The surface of acyl-ACP thioesterase covered by this antibody Fv took in the start of the target's chain, a little of the nearby helix and loop, and two stretches of strand where hydrophobic side chains mix with charged ones. All the structures and binding effects described here were computed, and none was observed in an experiment.

The target sequence: MMKWAEVRELYPNKFIKFEVLDYNTIDNKRHVNDIAIIKVINDGKEAMKEFSLCKEGQFVYSTKNEQIAIEVVKYIGIRRSS

The starting heavy and light chains: VH: EVQLVQSGAEVKKPGESLKISCKGSGYSFTSYRIGWVRQMPGKGLEWMGIINPSNSDARYSPSFQGQVTISADKSISTAYLQWSSLKASDTAMYYCARYDFNDSAFDFWGQGTLVTVSS VL: DIQMTQSPSSLSASVGDRVTITCRASQSVGSKLNWYQQKPGKAPKLLIYAASKLQSGVPSRFSGSGSGTDFTLTISSLQPEDFATYYCQQDLFTPSTFGQGTKVEVK

Residues are numbered sequentially along each chain. Each mutant was built on the running best, initially the starting design, and compared with it.

Carrying heavy-chain D57I, the binder was predicted to hold the target far more strongly. The aspartate in CDR-H2 had only grazed target L21, whereas isoleucine packed against both L21 and Y23, a patch that probably suits a hydrocarbon better than a charge. Heavy-chain N55 also gained hydrogen bonds to target D22 and the L21 backbone, although heavy-chain R59 lost its salt bridge to target E19. This mutant became the running best.

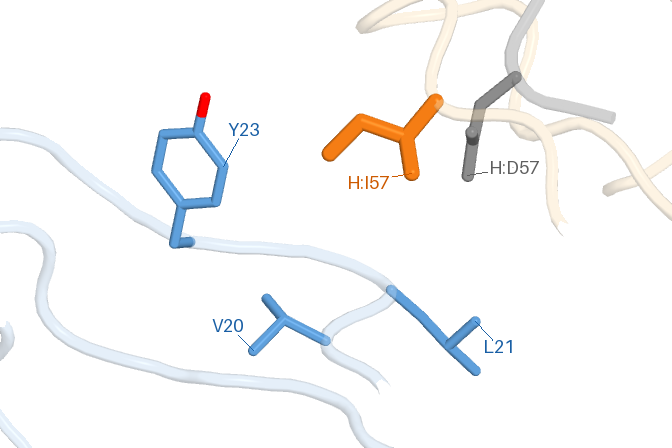
Heavy-chain D57I beside target V20, L21 and Y23, with the old side chain in gray, the new one in orange and the target's residues in blue. Each close-up shows one of several predicted models, with close polar atoms joined by dashes; the description keeps to bonds found in a majority of the models.

Introduced into the running best, light-chain L92S produced no net change in predicted binding. The CDR-L3 leucine had brushed target M2, Y11 and I37. Serine packed on M2 and made a backbone hydrogen bond with I37, while heavy-chain R33 lost a salt bridge to target D34. Gains and losses apparently balanced, and leucine stayed.

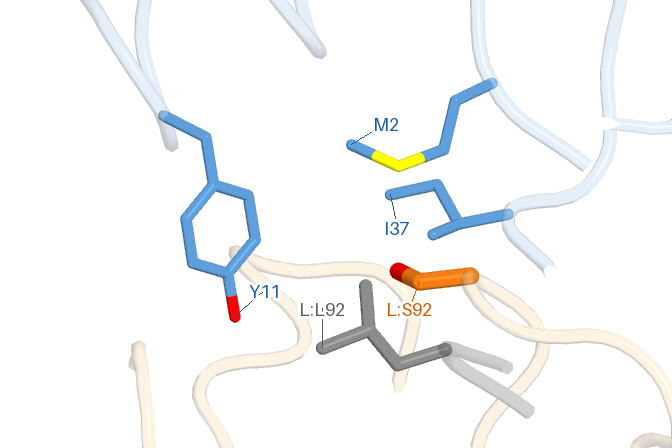
Light-chain L92S with target M2, Y11 and I37.

The computed outcome for heavy-chain F101E + light-chain F93N was a large loss. F101, in CDR-H3, had lain against target M1, M2, K3 and D34. Glutamate kept only K3 and brought its negative charge close to that of D34. At light-chain 93, packing on target I37 and V40 gave way to a hydrogen bond with the I37 backbone, and the binder shifted. Either lost ring could have mattered.

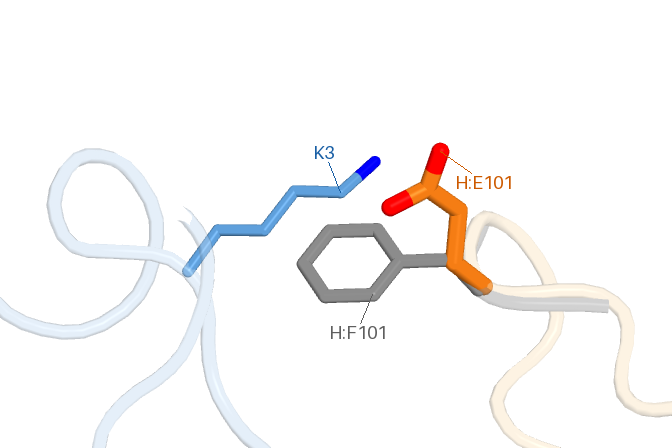
Heavy-chain F101E near target K3, with the old binder laid onto the new pose.

One would expect the light-chain L92T mutant to bind more weakly than the running best. Threonine made the same backbone bond to target I37 as serine had, but without the packing on M2, and heavy-chain N55 lost its bond to the target's L21 backbone. Perhaps a branch so close to the backbone fitted this spot less comfortably.

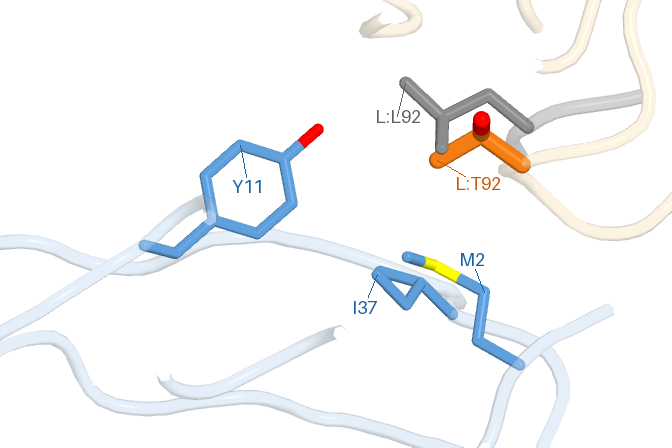
Light-chain L92T with target M2, Y11 and I37.

For heavy-chain Y99V + light-chain D91M, the prediction was weaker binding. The CDR-H3 tyrosine had packed on target M1 and hydrogen-bonded to its backbone, and valine made no lasting contact at all. Light-chain 91 kept its bond to M1, which ran between backbones. That points toward the missing tyrosine, though the pair did not isolate it.

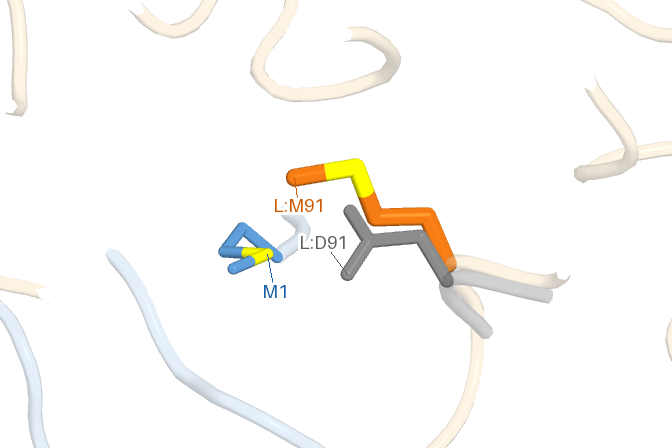
Light-chain D91M beside target M1.

With light-chain L92K + T94N, the modelled interaction was far weaker. No reliable bound arrangement emerged, so there were no new contacts to read. T94 had packed on target A36 and I38 and paired its backbone with I37. Disturbing that fit could have been costly, as could putting a charge beside target M2 and I37.

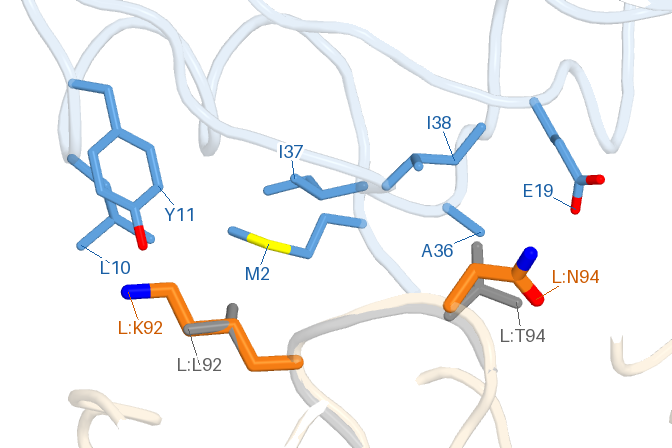
Light-chain L92K + T94N laid onto the earlier design's pose, with target M2, Y11, A36, I37 and I38 among the residues drawn.

Placed in CDR-H3, heavy-chain S104R produced a large loss in predicted binding. Serine had made only slight contact with target M1. Arginine packed on it, hydrogen-bonded to its backbone and formed a salt bridge with target E6. These attractive contacts do not explain the result, though fitting a long, charged side chain here may have carried a hidden cost.

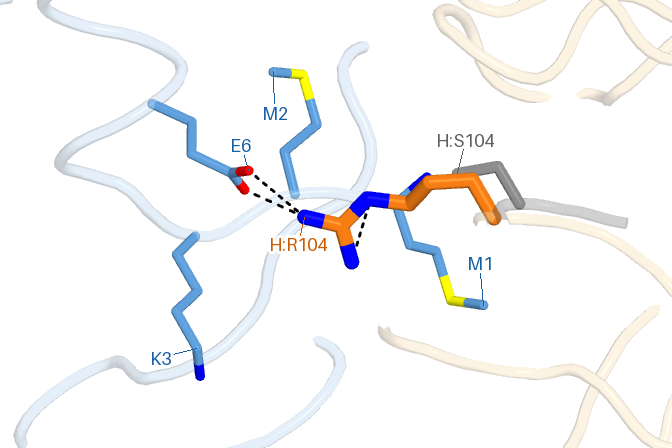
Heavy-chain S104R with target M1, M2, K3 and E6.

The result for heavy-chain I57V + light-chain L92F was a steep drop in computed binding. Phenylalanine spread over target M2, L10, Y11 and I37, but valine, only slightly shorter than isoleucine, lost hold of L21 and Y23. Heavy-chain N55 and R59 also lost their hydrogen bonds to that strand. The loosening of CDR-H2 is a plausible cause, although the phenylalanine cannot be cleared.

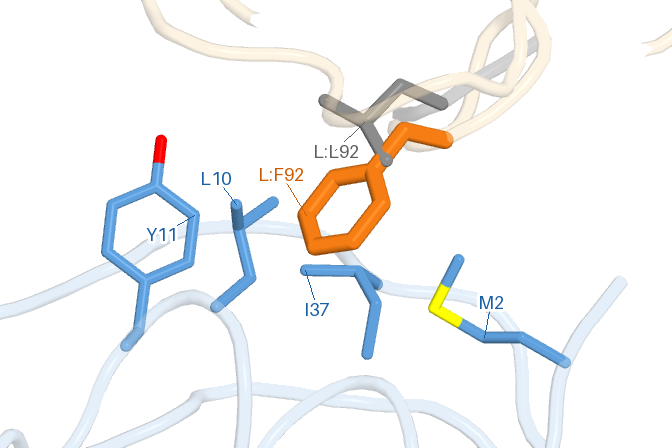
Light-chain L92F with target M2, L10, Y11 and I37.

The heavy-chain R59H + light-chain L92N mutant was expected to bind more tightly. In CDR-H2, arginine had packed on target E19 and L21 and bonded to the V20 backbone. Histidine gave up that bond but kept the packing, added A36 and hydrogen-bonded to E19. Asparagine replaced leucine's glancing contacts with a hydrogen bond to target Y11. Each seemed to match a polar group to a nearby partner, so the credit could not be divided. Both swaps joined D57I in the running best.

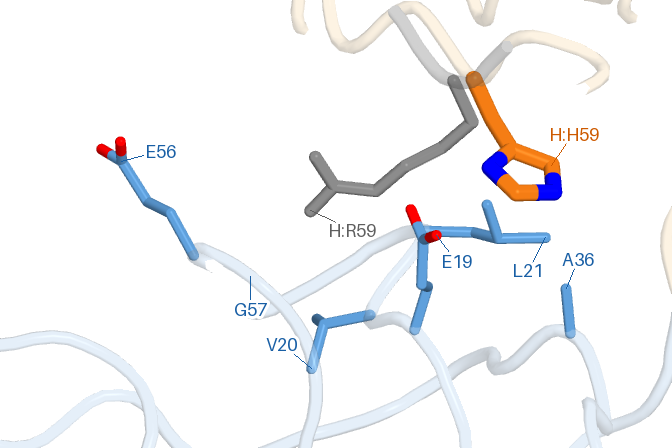
Heavy-chain R59H with target E19, V20, L21 and A36.

Light-chain F93H came out far weaker in predicted affinity. Phenylalanine had rested on target I37 and V40, and with histidine the binder found no dependable pose. Those nonpolar side chains offer nothing to histidine's ring nitrogens, so an aromatic shape alone was probably not enough.

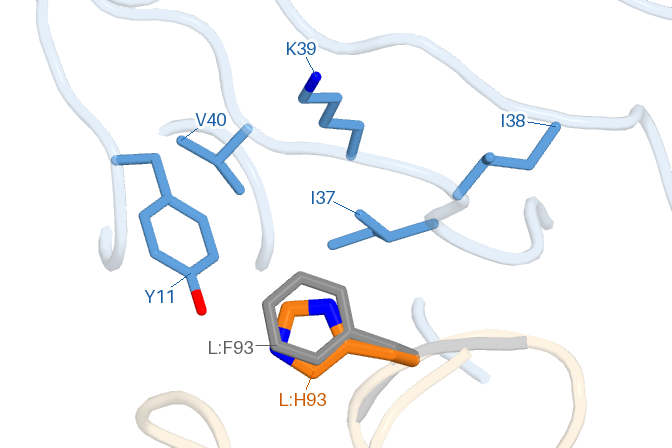
Light-chain F93H laid onto the earlier design's pose, with target Y11, I37, I38, K39 and V40.

Bearing heavy-chain Y99L, the binder formed a much weaker modelled interaction. Leucine scarcely reached target M1 and had no hydroxyl to bond with its backbone. Heavy-chain F101 also lost its packing on target M2, and light-chain D91 lost a hydrogen bond to M1. This lone swap suggested that tyrosine helped seat the start of the target's chain for its neighbours too.

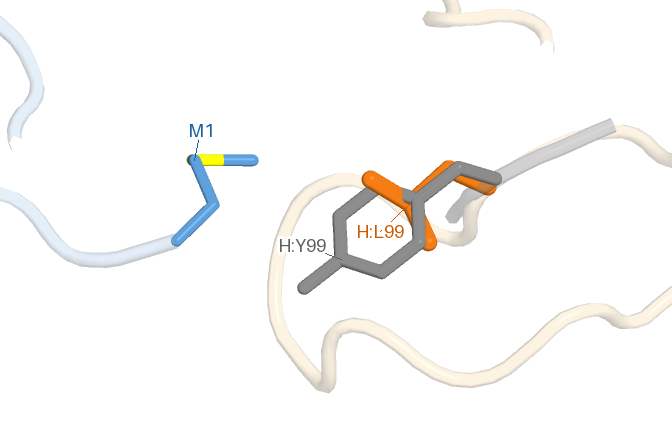
Heavy-chain Y99L beside target M1.

Adding heavy-chain H59K brought a large predicted loss. Histidine had bonded to target E19 while packing on L21 and A36, and lysine yielded no convincing complex. Arginine had been accommodated here, so positive charge alone seems an unlikely cause. Lysine may have lacked the flat surface that the other two share.

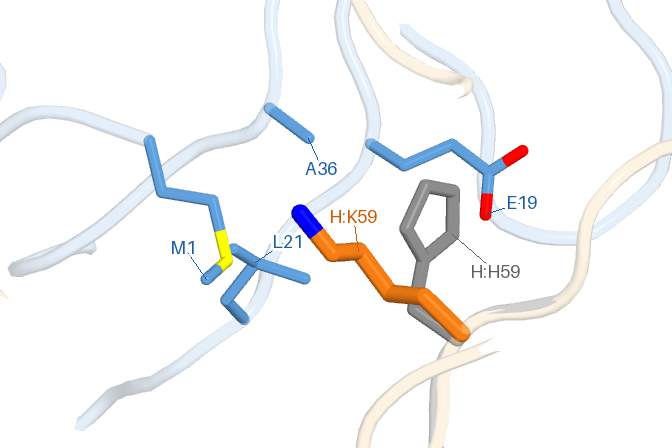
Heavy-chain H59K laid onto the earlier design's pose, with target M1, E19, L21 and A36.

For heavy-chain R33K + N52T, the computed outcome was a loss. In CDR-H1, lysine preserved arginine's salt bridge to target D34 and added packing on L21 and D34. In CDR-H2, threonine bonded to the target's L21 backbone, where asparagine had only skimmed L21 and D22. The contacts leave this decline unexplained.

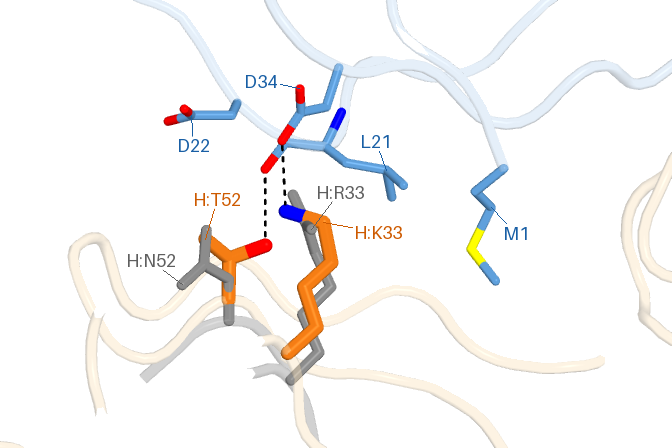
Heavy-chain R33K + N52T with target M1, L21, D22 and D34.

One would expect heavy-chain N55H + H59V to bind far more weakly. The swaps replaced the side chains that hydrogen-bonded to target D22 and E19, respectively, and no trustworthy pose remained. Disturbing both polar contacts along one strand may have been too much for CDR-H2.

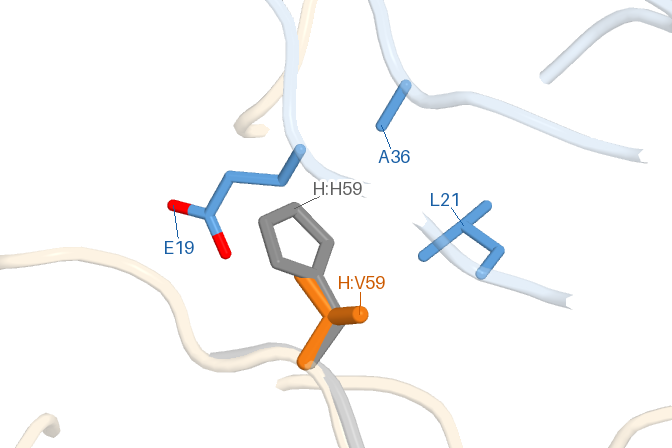
Heavy-chain H59V laid onto the earlier design's pose, with target E19, L21 and A36.

Heavy-chain Y99F + S104F also sent predicted binding sharply down, and the binder had no well-defined placement. One swap removed the hydroxyl available to the backbone of target M1, and the other put a bulky ring beside that same residue. Lost bonding, crowding or both could have been responsible.

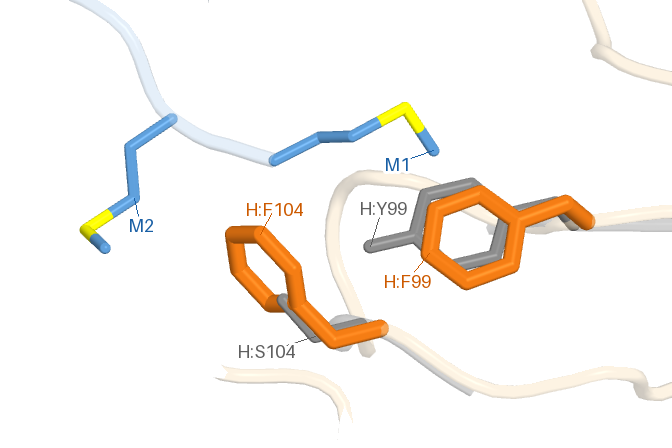
Heavy-chain Y99F + S104F with target M1 and M2.

Carrying heavy-chain H59V + light-chain F93I, the binder had a weaker computed grip. Valine packed on target E19 and A36 but lost the hydrogen bond and the contact with L21. Isoleucine kept target I37 but not V40. Heavy-chain R33 and N52 picked up contacts with L21, apparently too little to compensate. A pose survived, suggesting that H59V alone had not caused the earlier collapse with N55H.

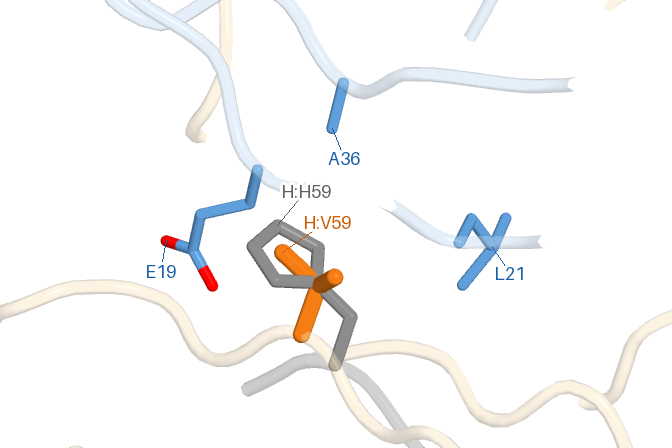
Heavy-chain H59V with target E19, L21 and A36.

Together, heavy-chain Y99D + light-chain F93I produced a large loss in modelled binding. Isoleucine again packed only on target I37, and aspartate failed to keep tyrosine's hold on M1. The binder shifted, and heavy-chain F101 came away from target M1, M2 and K3. This fitted a supporting role for Y99, though both swaps may have contributed.

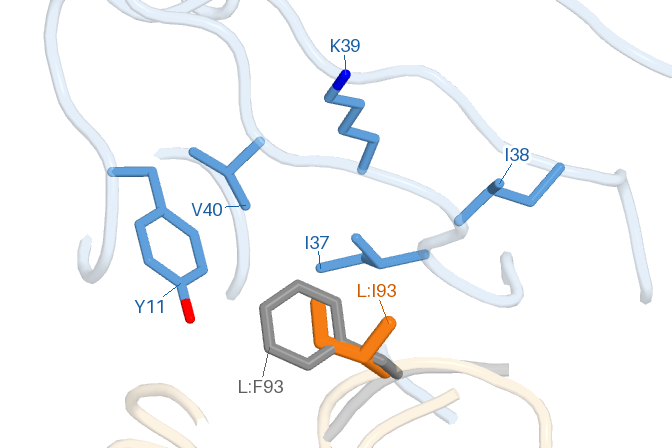
Light-chain F93I with target Y11, I37, I38, K39 and V40.

The best design overall carried heavy-chain D57I + R59H and light-chain L92N. Its interface was confidently modelled, and it was predicted to bind far better than the starting design.

Its sequences: VH: EVQLVQSGAEVKKPGESLKISCKGSGYSFTSYRIGWVRQMPGKGLEWMGIINPSNSIAHYSPSFQGQVTISADKSISTAYLQWSSLKASDTAMYYCARYDFNDSAFDFWGQGTLVTVSS VL: DIQMTQSPSSLSASVGDRVTITCRASQSVGSKLNWYQQKPGKAPKLLIYAASKLQSGVPSRFSGSGSGTDFTLTISSLQPEDFATYYCQQDNFTPSTFGQGTKVEVK

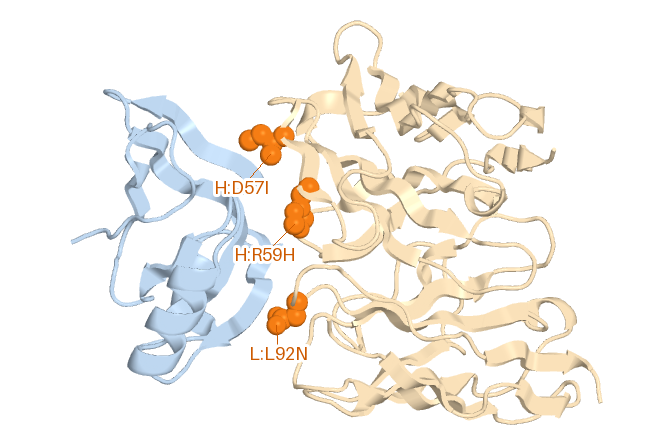
The whole final complex, with the target in pale blue, the binder in pale orange and the side chains that differ from the start as orange spheres.

The predictions favored a binder that cradled the start of the target's chain and gripped both stretches of strand. Around target M1, that meant tyrosine at heavy-chain 99 for packing and hydrogen bonding, phenylalanine retained at 101 and a small serine at 104. Along target E19 to Y23, it meant a hydrophobic side chain with isoleucine's reach at heavy-chain 57, flanked by N55 and H59 as hydrogen-bond partners for the acidic residues. Over target A36 to V40, it meant the nonpolar ring of light-chain F93 and the packing and backbone pairing of T94.

Light-chain 92 was more forgiving, with asparagine reaching target Y11 in the best design. Salt bridges from heavy-chain R33 to target D34 and from light-chain K32 to target E6 completed the charge matching.

The predictions argued against replacing heavy-chain Y99, putting a polar ring at light-chain 93, or placing lysine at heavy-chain 59 or arginine at 104. Paired swaps also cautioned against shortening heavy-chain I57 or bringing an acid close to target D34. Extra contacts alone were no guarantee of better predicted binding.